Substitutions in a nanobody modelled against a FAS1 domain-containing protein

The site on this FAS1 domain-containing protein from Brassicaceae mixed leucines, isoleucines and phenylalanines with polar loops and charged side chains. A binder had to cover the nonpolar surface without burying polar groups that lacked partners. The structures and effects reported here are a model's predictions, which no experiment has checked.

Target sequence: MISGDSFEDWSEAFLTTNDEVNGLSLTSTLFLPKTSVAGINATSRLVASYHIVPQCLNFSDISLMQPLSRLPTLLNGNSIVITNNSASDFTLDGVLISEPDLFVSPSIVIHRIASPFNFSHYGGDCRKCP

Starting nanobody: QVQLVESGGGLVQAGGSLRLSCAASGNLGFVRITGWYRQTPGSQRELVATIVQVPGEEAGNTNYVDSVKGRFTISGDNAKNTVYLQMSSLKPEDTAVYYCNLDSLELYNLREYDYWGQGTQVTVSS

In silico complex, binder last:
């Protein structure tokens, strides 16, 4: 069950102690929203975890995925869905990737997205996450 | 709070060089997107170059507008929290007030903060 304190603590520990975890298996893709989420830290930590996929995926990797394919996230049991794979209008959870490959390295890939994902509307539809 | 201080502007002859610095103070976020913009009177600020930096990564990703490619180089020094714009082969059309912008993201809440410097004048005489 997704509940506040213990799940938030796990997600916060991962994000706030990057120095201790970065060296173990921190290859990840971060989907960076243009619109900041102000003021709601508990909800924001769950939202932040949903924006991280624990593997490096540049846009070339993602662009070959078919609609309805899913990317598991750090928010356990929740995955991002490919909703449009057109070359000019690639969307995840209905959100445009506005600046693909904003930052690319062996350890982290960052893509800019037009707005924050909403895992309440999309994320719980992972029937068989890998 | 983050504060940005630009320096390095001035008067230079066409074909000359200047190095602008943007020194940041305060707590910077995990993802740091620094941009140099320029503005002439009566116009909107236009982007010149950007660098995206992440702590623990040595090289930042850089981008330039076409009009400055090959002449300008943006770089960063994470130890000094400073971003530079090396301007070479300067032209009279490069004359403008140059502004530093920092777009900073905290990772744990995805909160994004936008900061601007005061501007530094670059004047290129023919």
């Amino acid at each position: 069950m997704i509940s506040g304190d213990s799940f938030e603590d796990w997600s916060e520990a991962f994000l706030t102690t990057n120095d201790e975890v970065n060296g173990l298996s921190l290859t990840s893709t971060l989907f960076l929203p243009k619109t900041s989420v102000a003021g709601i830290n508990a909800t924001s930590r769950l939202v932040a975890s949903y924006h991280i996929v624990p593997q490096c995926l540049n846009f070339s990797d993602i662009s070959l995925m078919q609609p309805l394919s899913r990317l598991p996230t750090l928010l356990n049991g929740n995955s991002i869905v490919i909703t449009n794979n057109s070359a000019s209008d690639f969307t995840l959870d209905g959100v445009l990737i506005s600046e693909p490959d904003l930052f690319v390295s062996p350890s982290i890939v960052i893509h800019r997205i037009a707005s924050p994902f909403n895992f309440s509307h999309y994320g719980g539809d992972c029937r068989k996450c890998p | 709070q983050v504060q940005l201080v630009e320096s390095g502007g001035g008067l230079v002859q066409a074909g000359g060089s200047l190095r602008l610095s943007c020194a940041a103070s305060g707590n910077l976020g995990f993802v740091r997107i620094t941009g140099w913009y320029r503005q002439t009177p009566g116009s909107q600020r236009e982007l010149v170059a950007t660098i995206v930096q992440v702590p623990g990564e040595e090289a930042g990703n850089t981008n330039y507008v076409d009009s400055v490619k090959g002449r300008f180089t943006i770089s960063g020094d994470n130890a000094k929290n400073t971003v530079y714009l090396q301007m070479s082969s300067l032209k009279p059309e490069d004359t403008a007030v140059y502004y530093c912008n920092l777009d900073s993201l905290e990772l744990y809440n995805l909160r994004e903060y936008d900061y601007w410097g005061q501007g530094t004048q670059v004047t290129v005489s023919s």

Residues are numbered sequentially along each chain, without an antibody numbering scheme. Initially, the binder's CDR1 lay against target I108 and I110, CDR2 against target L102 and F103, and CDR3 against target residues including L32, P33, H51 and R112. Every substitution fell in the binder's CDR3. Each variant was compared with its parent, the best design up to that point.

1. L105R replaced a leucine that packed against target L32. Predicted binding was much weaker, and the starting design remained the parent. The variant could not be placed reliably on the target, probably because a charged side chain was a poor match for a leucine surface, particularly with target R112 nearby.

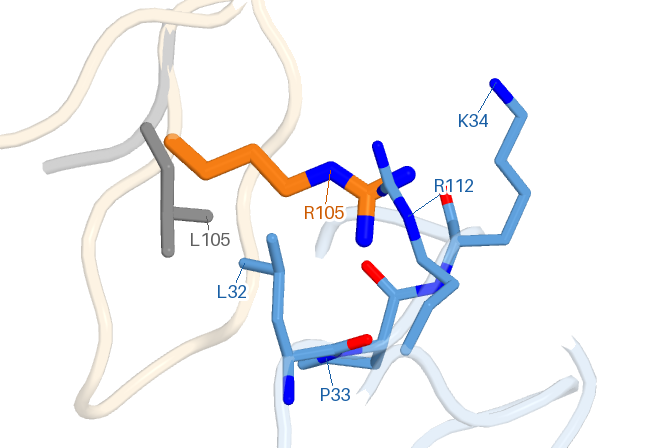
L105R laid onto the parent's pose, with the old side chain gray, the new one orange and target L32, P33, K34 and R112 blue. Dashes in these pictures mark polar contacts in a single prediction; the description keeps to bonds found in a majority of the models.

2. L110S changed a leucine that rested on target P33, A48 and H51. The predicted effect was negative, and the substitution was dropped. No dependable pose emerged. Serine was presumably too small and polar to fill the leucine's place.

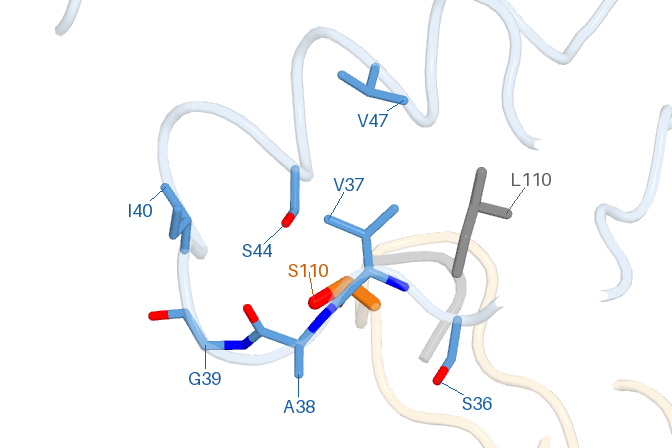
L110S laid onto the parent's pose, near target S36, V37, I40, S44 and V47.

3. L105F/E112D altered the leucine on target L32 and the glutamate that formed a salt bridge with target R112. The pair was expected to enhance affinity greatly, and this variant became the parent. Binder F105 still packed on target L32, whereas the shorter D112 only grazed target K34, T35, S36 and R112. Binder F30 also reached target L24, and binder R111 met target S36. Better nonpolar packing may have contributed, but the two substitutions' effects could not be separated.

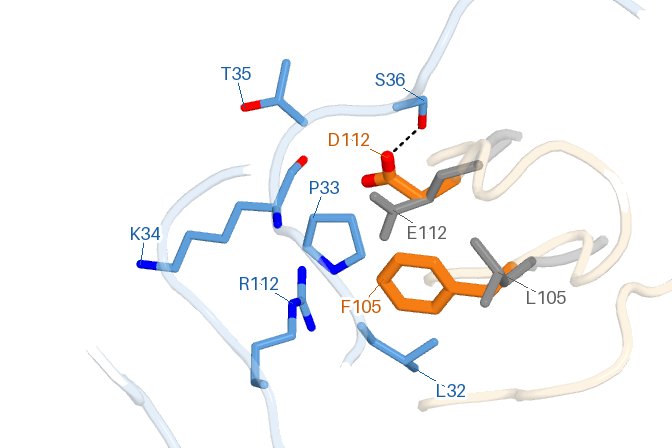
L105F/E112D beside target L32, K34, T35, S36 and R112.

4. D103W replaced an aspartate that paired with target R112. It was predicted to weaken binding sharply and was not kept. The tryptophan lay against that arginine, and binder D112 gained a hydrogen bond to target T35, but binder R111 left target S36. A bulky, uncharged ring probably fitted this polar spot poorly.

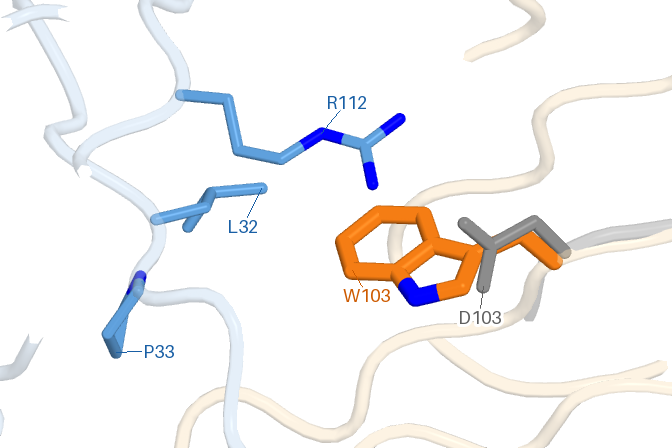
D103W beside target L32, P33 and R112.

5. R111Q changed an arginine that leaned on target S36. Predicted binding was essentially unchanged, so the parent stayed. The glutamine hydrogen-bonded to the backbone of target V37, suggesting that this loop did not need a positive charge opposite it.

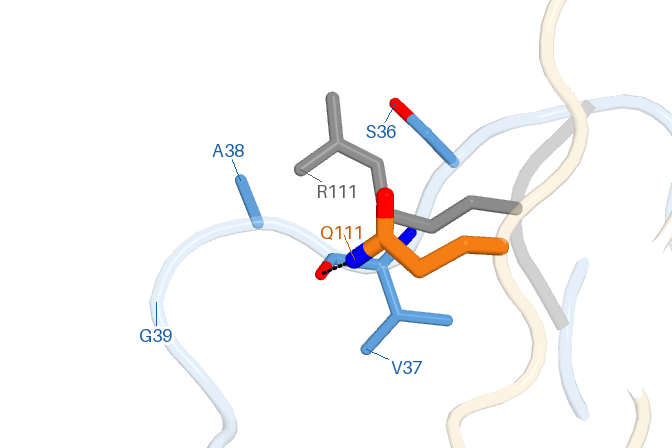
R111Q beside target S36, V37, A38 and G39.

6. N109W/L110D replaced two neighbours. Binder N109 had brushed target V37, G39, I40 and S44, while binder L110 had packed on target P33, V47, A48 and H51 and made a backbone hydrogen bond to target S36. The predicted effect was strongly negative, and neither substitution was retained. The pose was uncertain. Crowding by the tryptophan, a charge at a largely nonpolar patch, or both could have been responsible.

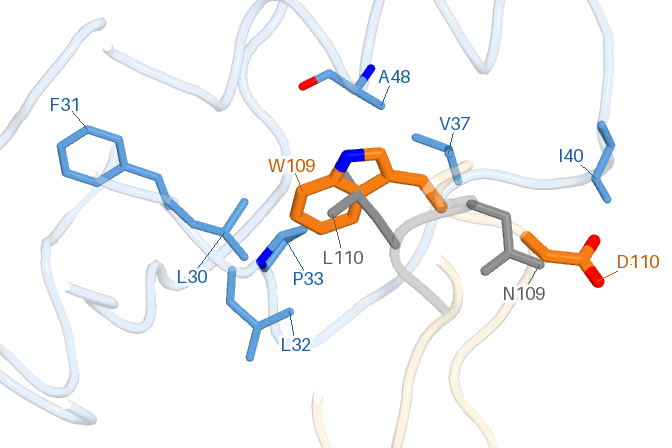
N109W/L110D with target L32, P33, V37, I40 and A48.

7. Y108G removed a tyrosine side chain that lay on target I40 and R45. Expected affinity stayed about level, and the tyrosine was kept. The glycine made only glancing contact with target N18, S44 and A48. Binder L107 gained packing on target F14, while binder E106 approached the like-charged target D19. The ring seemed dispensable, perhaps because its neighbour compensated.

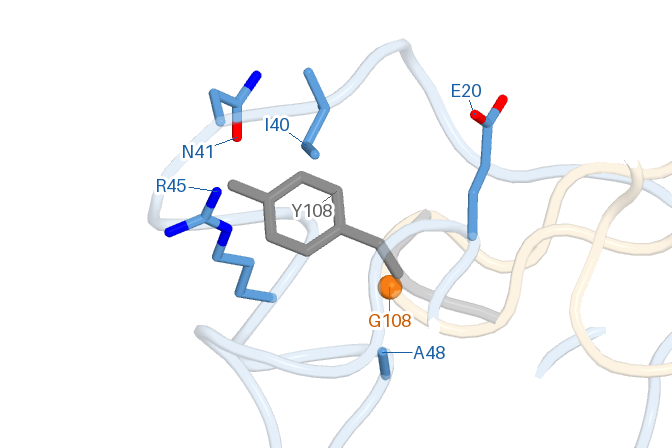
Y108G near target E20, I40, R45 and A48.

8. R111G took away the side chain that touched target S36. This was expected to reduce affinity, and the parent was retained. The glycine held no stable contact, and binder F30 lost target L24. Since glutamine had been tolerated, the cost may have come from a more flexible loop rather than the missing charge.

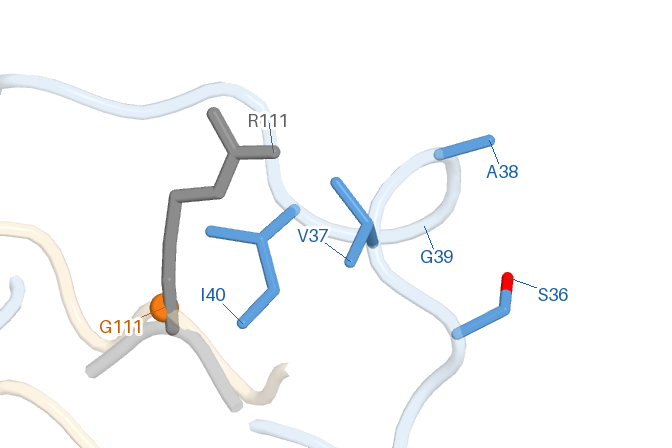
R111G beside target S36, V37, G39 and I40.

9. Y108V put a small branched residue in place of the tyrosine on target I40 and R45. The predicted effect was neutral, leaving the parent in place. The valine packed on target E20 and hydrogen-bonded to it through the backbone, while binder R111 lost target S36. The position apparently accommodated more than one arrangement.

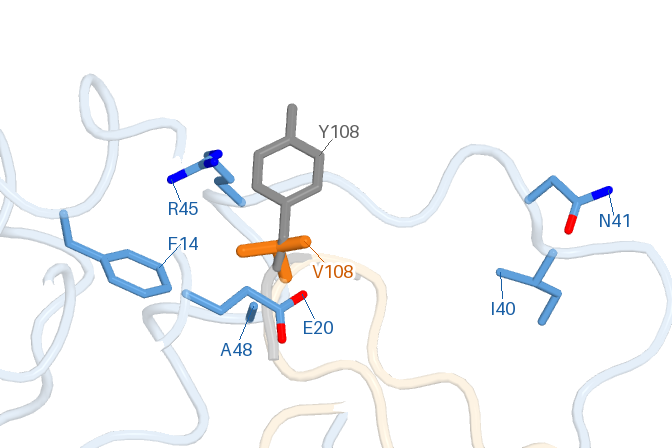
Y108V near target F14, E20, I40 and R45.

10. F105I exchanged the aromatic ring on target L32 for a branched aliphatic side chain. Predicted binding was stronger, and the variant became the parent. The isoleucine kept the contact with target L32, and binder Y108 now packed on target F14 and D19, hydrogen-bonding to the backbone of the latter. A compact residue branched at the β-carbon may have seated the loop better.

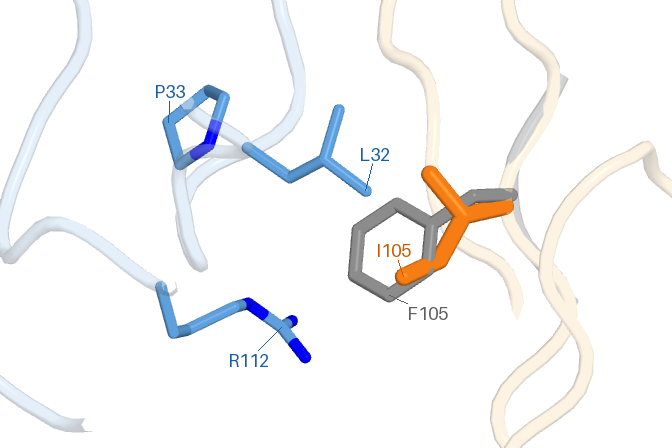
F105I beside target L32, P33 and R112.

11. Y108M replaced a tyrosine that now touched target F14, D19, E20, V21 and R45, with hydrogen bonds to the backbone of D19 and V21. Predicted affinity hardly moved, and the parent was unchanged. The methionine settled on target F14, T17 and N18, so the tyrosine's hydrogen bonds appeared to add little.

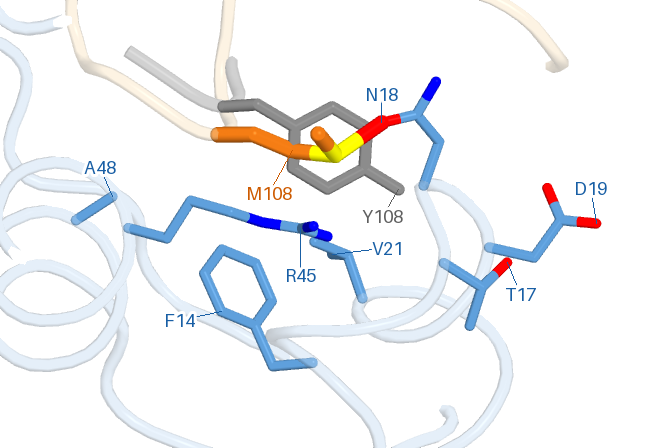
Y108M near target F14, T17, N18, D19, V21 and R45.

12. L110E substituted glutamate for the leucine on target P33, A48 and H51. A large reduction in affinity was expected, and the variant was discarded. The glutamate found no lasting partner and the binder shifted. Binder F30 moved from target L30 to S11 and L15, binder I105 reached target R112, and binder V31 and Y108 lost target I110 and F14, respectively. As with serine, a polar group probably could not replace the leucine's nonpolar packing.

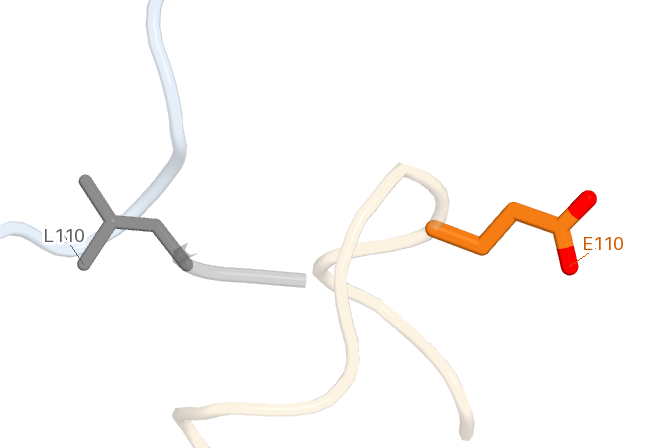
L110E with the parent laid onto the variant's pose and no target residue close enough to be drawn.

13. N109L changed an asparagine that only skimmed target S44 and A48. It was predicted to weaken binding substantially and was not carried forward. The leucine packed on target F7 and T43, while binder Y108 left target F14 and D19 for W10. The hydrophobic side chain may have drawn the loop into a less favorable position.

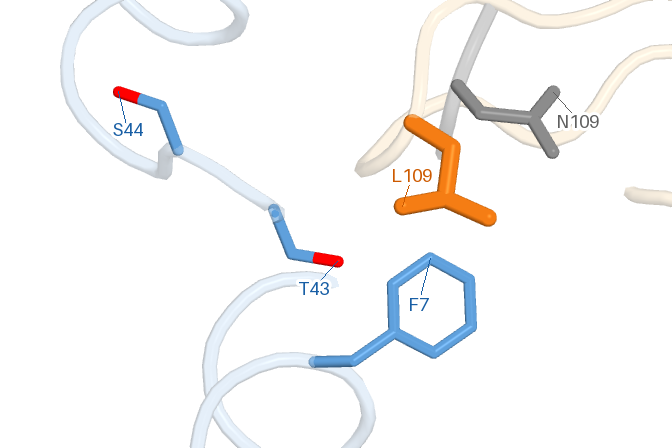
N109L beside target F7, T43 and S44.

14. L107S/Y108Q replaced the leucine on target L30 and the tyrosine on target F14, D19, E20, V21 and R45. Predicted binding was weaker, so the parent stood. The binder shifted, bringing its F30 onto target L15. The serine scarcely reached target S11, and the glutamine had no consistent contact. Given the earlier tolerance at binder position 108, losing the leucine was the likelier cause, although it was not tested alone.

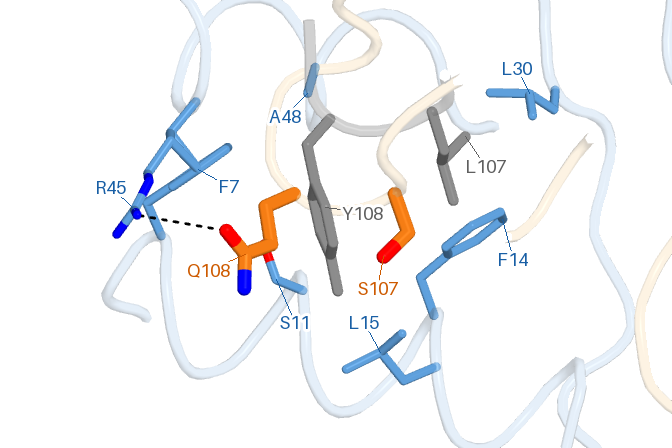
L107S/Y108Q near target S11, F14, L15, L30 and R45.

15. D112E lengthened an aspartate that, in this parent, formed a salt bridge with target R112 and hydrogen-bonded to target S36, including its backbone. The predicted effect was positive, and the variant became the parent. The glutamate kept the salt bridge. Binder P55 gained target V21, and binder L107 gained target G23 and L24. Binder F30 lost target L30, binder Y108 lost packing on target D19, and binder D103 no longer paired with target R112. The longer side chain may have held the arginine while letting the loop settle differently.

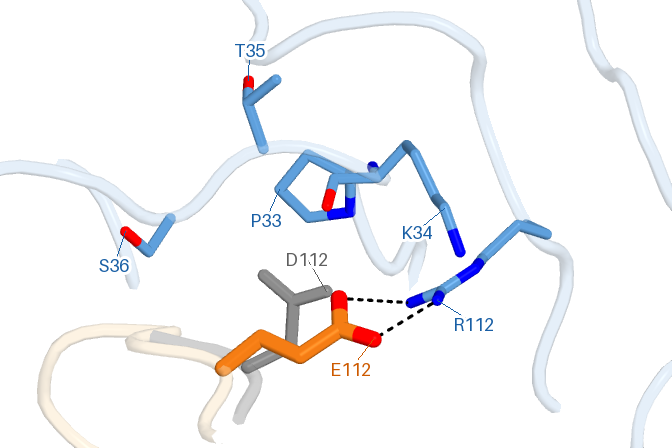
D112E beside target P33, K34, S36 and R112.

16. N109S/R111A shortened the asparagine lightly touching target V37, I40, S44 and A48 and the arginine on target S36. No appreciable change in affinity was predicted, and the parent was kept. The serine packed on target I40, and the alanine grazed target V37 and G39. Binder L107 traded target F14 and G23 for L30, and binder Y108 lost target F14. Both small residues seemed acceptable, at least together.

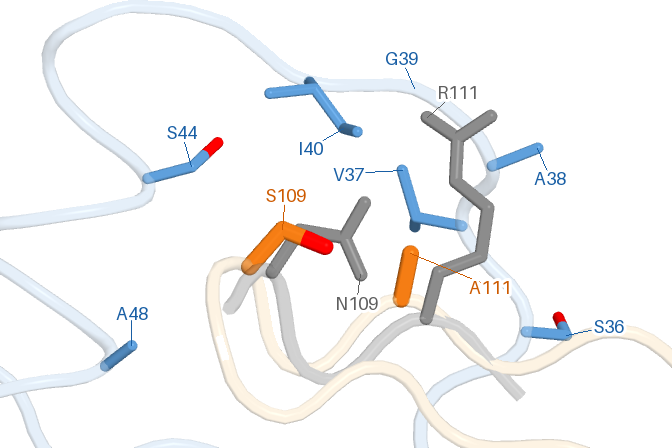
N109S/R111A near target S36, V37, G39, I40 and S44.

The best design overall was variant 15: QVQLVESGGGLVQAGGSLRLSCAASGNLGFVRITGWYRQTPGSQRELVATIVQVPGEEAGNTNYVDSVKGRFTISGDNAKNTVYLQMSSLKPEDTAVYYCNLDSIELYNLREYDYWGQGTQVTVSS

Because D112E reversed E112D, it differed from the starting nanobody only by L105I. Its predicted binding was nevertheless much stronger, and its interface was modelled with confidence. Both leucine and isoleucine packed on target L32, so that contact alone did not explain the gain.

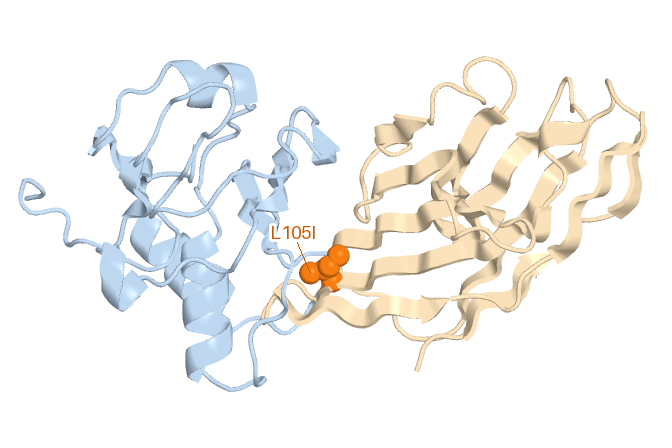
The final complex, with the target pale blue, the binder pale orange and the side chain that differs from the start as orange spheres.

The predictions favored nonpolar anchors in the binder's CDR3: isoleucine at 105 against target L32, leucine at 110 against target P33, A48 and H51, and probably leucine at 107 against target F14 and L24. Alongside I105, glutamate was preferred to aspartate at binder position 112, opposite target R112. Outside CDR3, binder F30 and V31 covered target L24, L32, I108 and I110, while binder V52, V54, E57 and N61 gathered around target F103, although none of these was varied. Binder position 108 accepted glycine, valine or methionine, 111 accepted glutamine, and 109 appeared to suit a small polar residue. The predictions argued against arginine at binder position 105, polar or acidic residues at 110, tryptophan at 103, large hydrophobic residues at 109 and glycine at 111.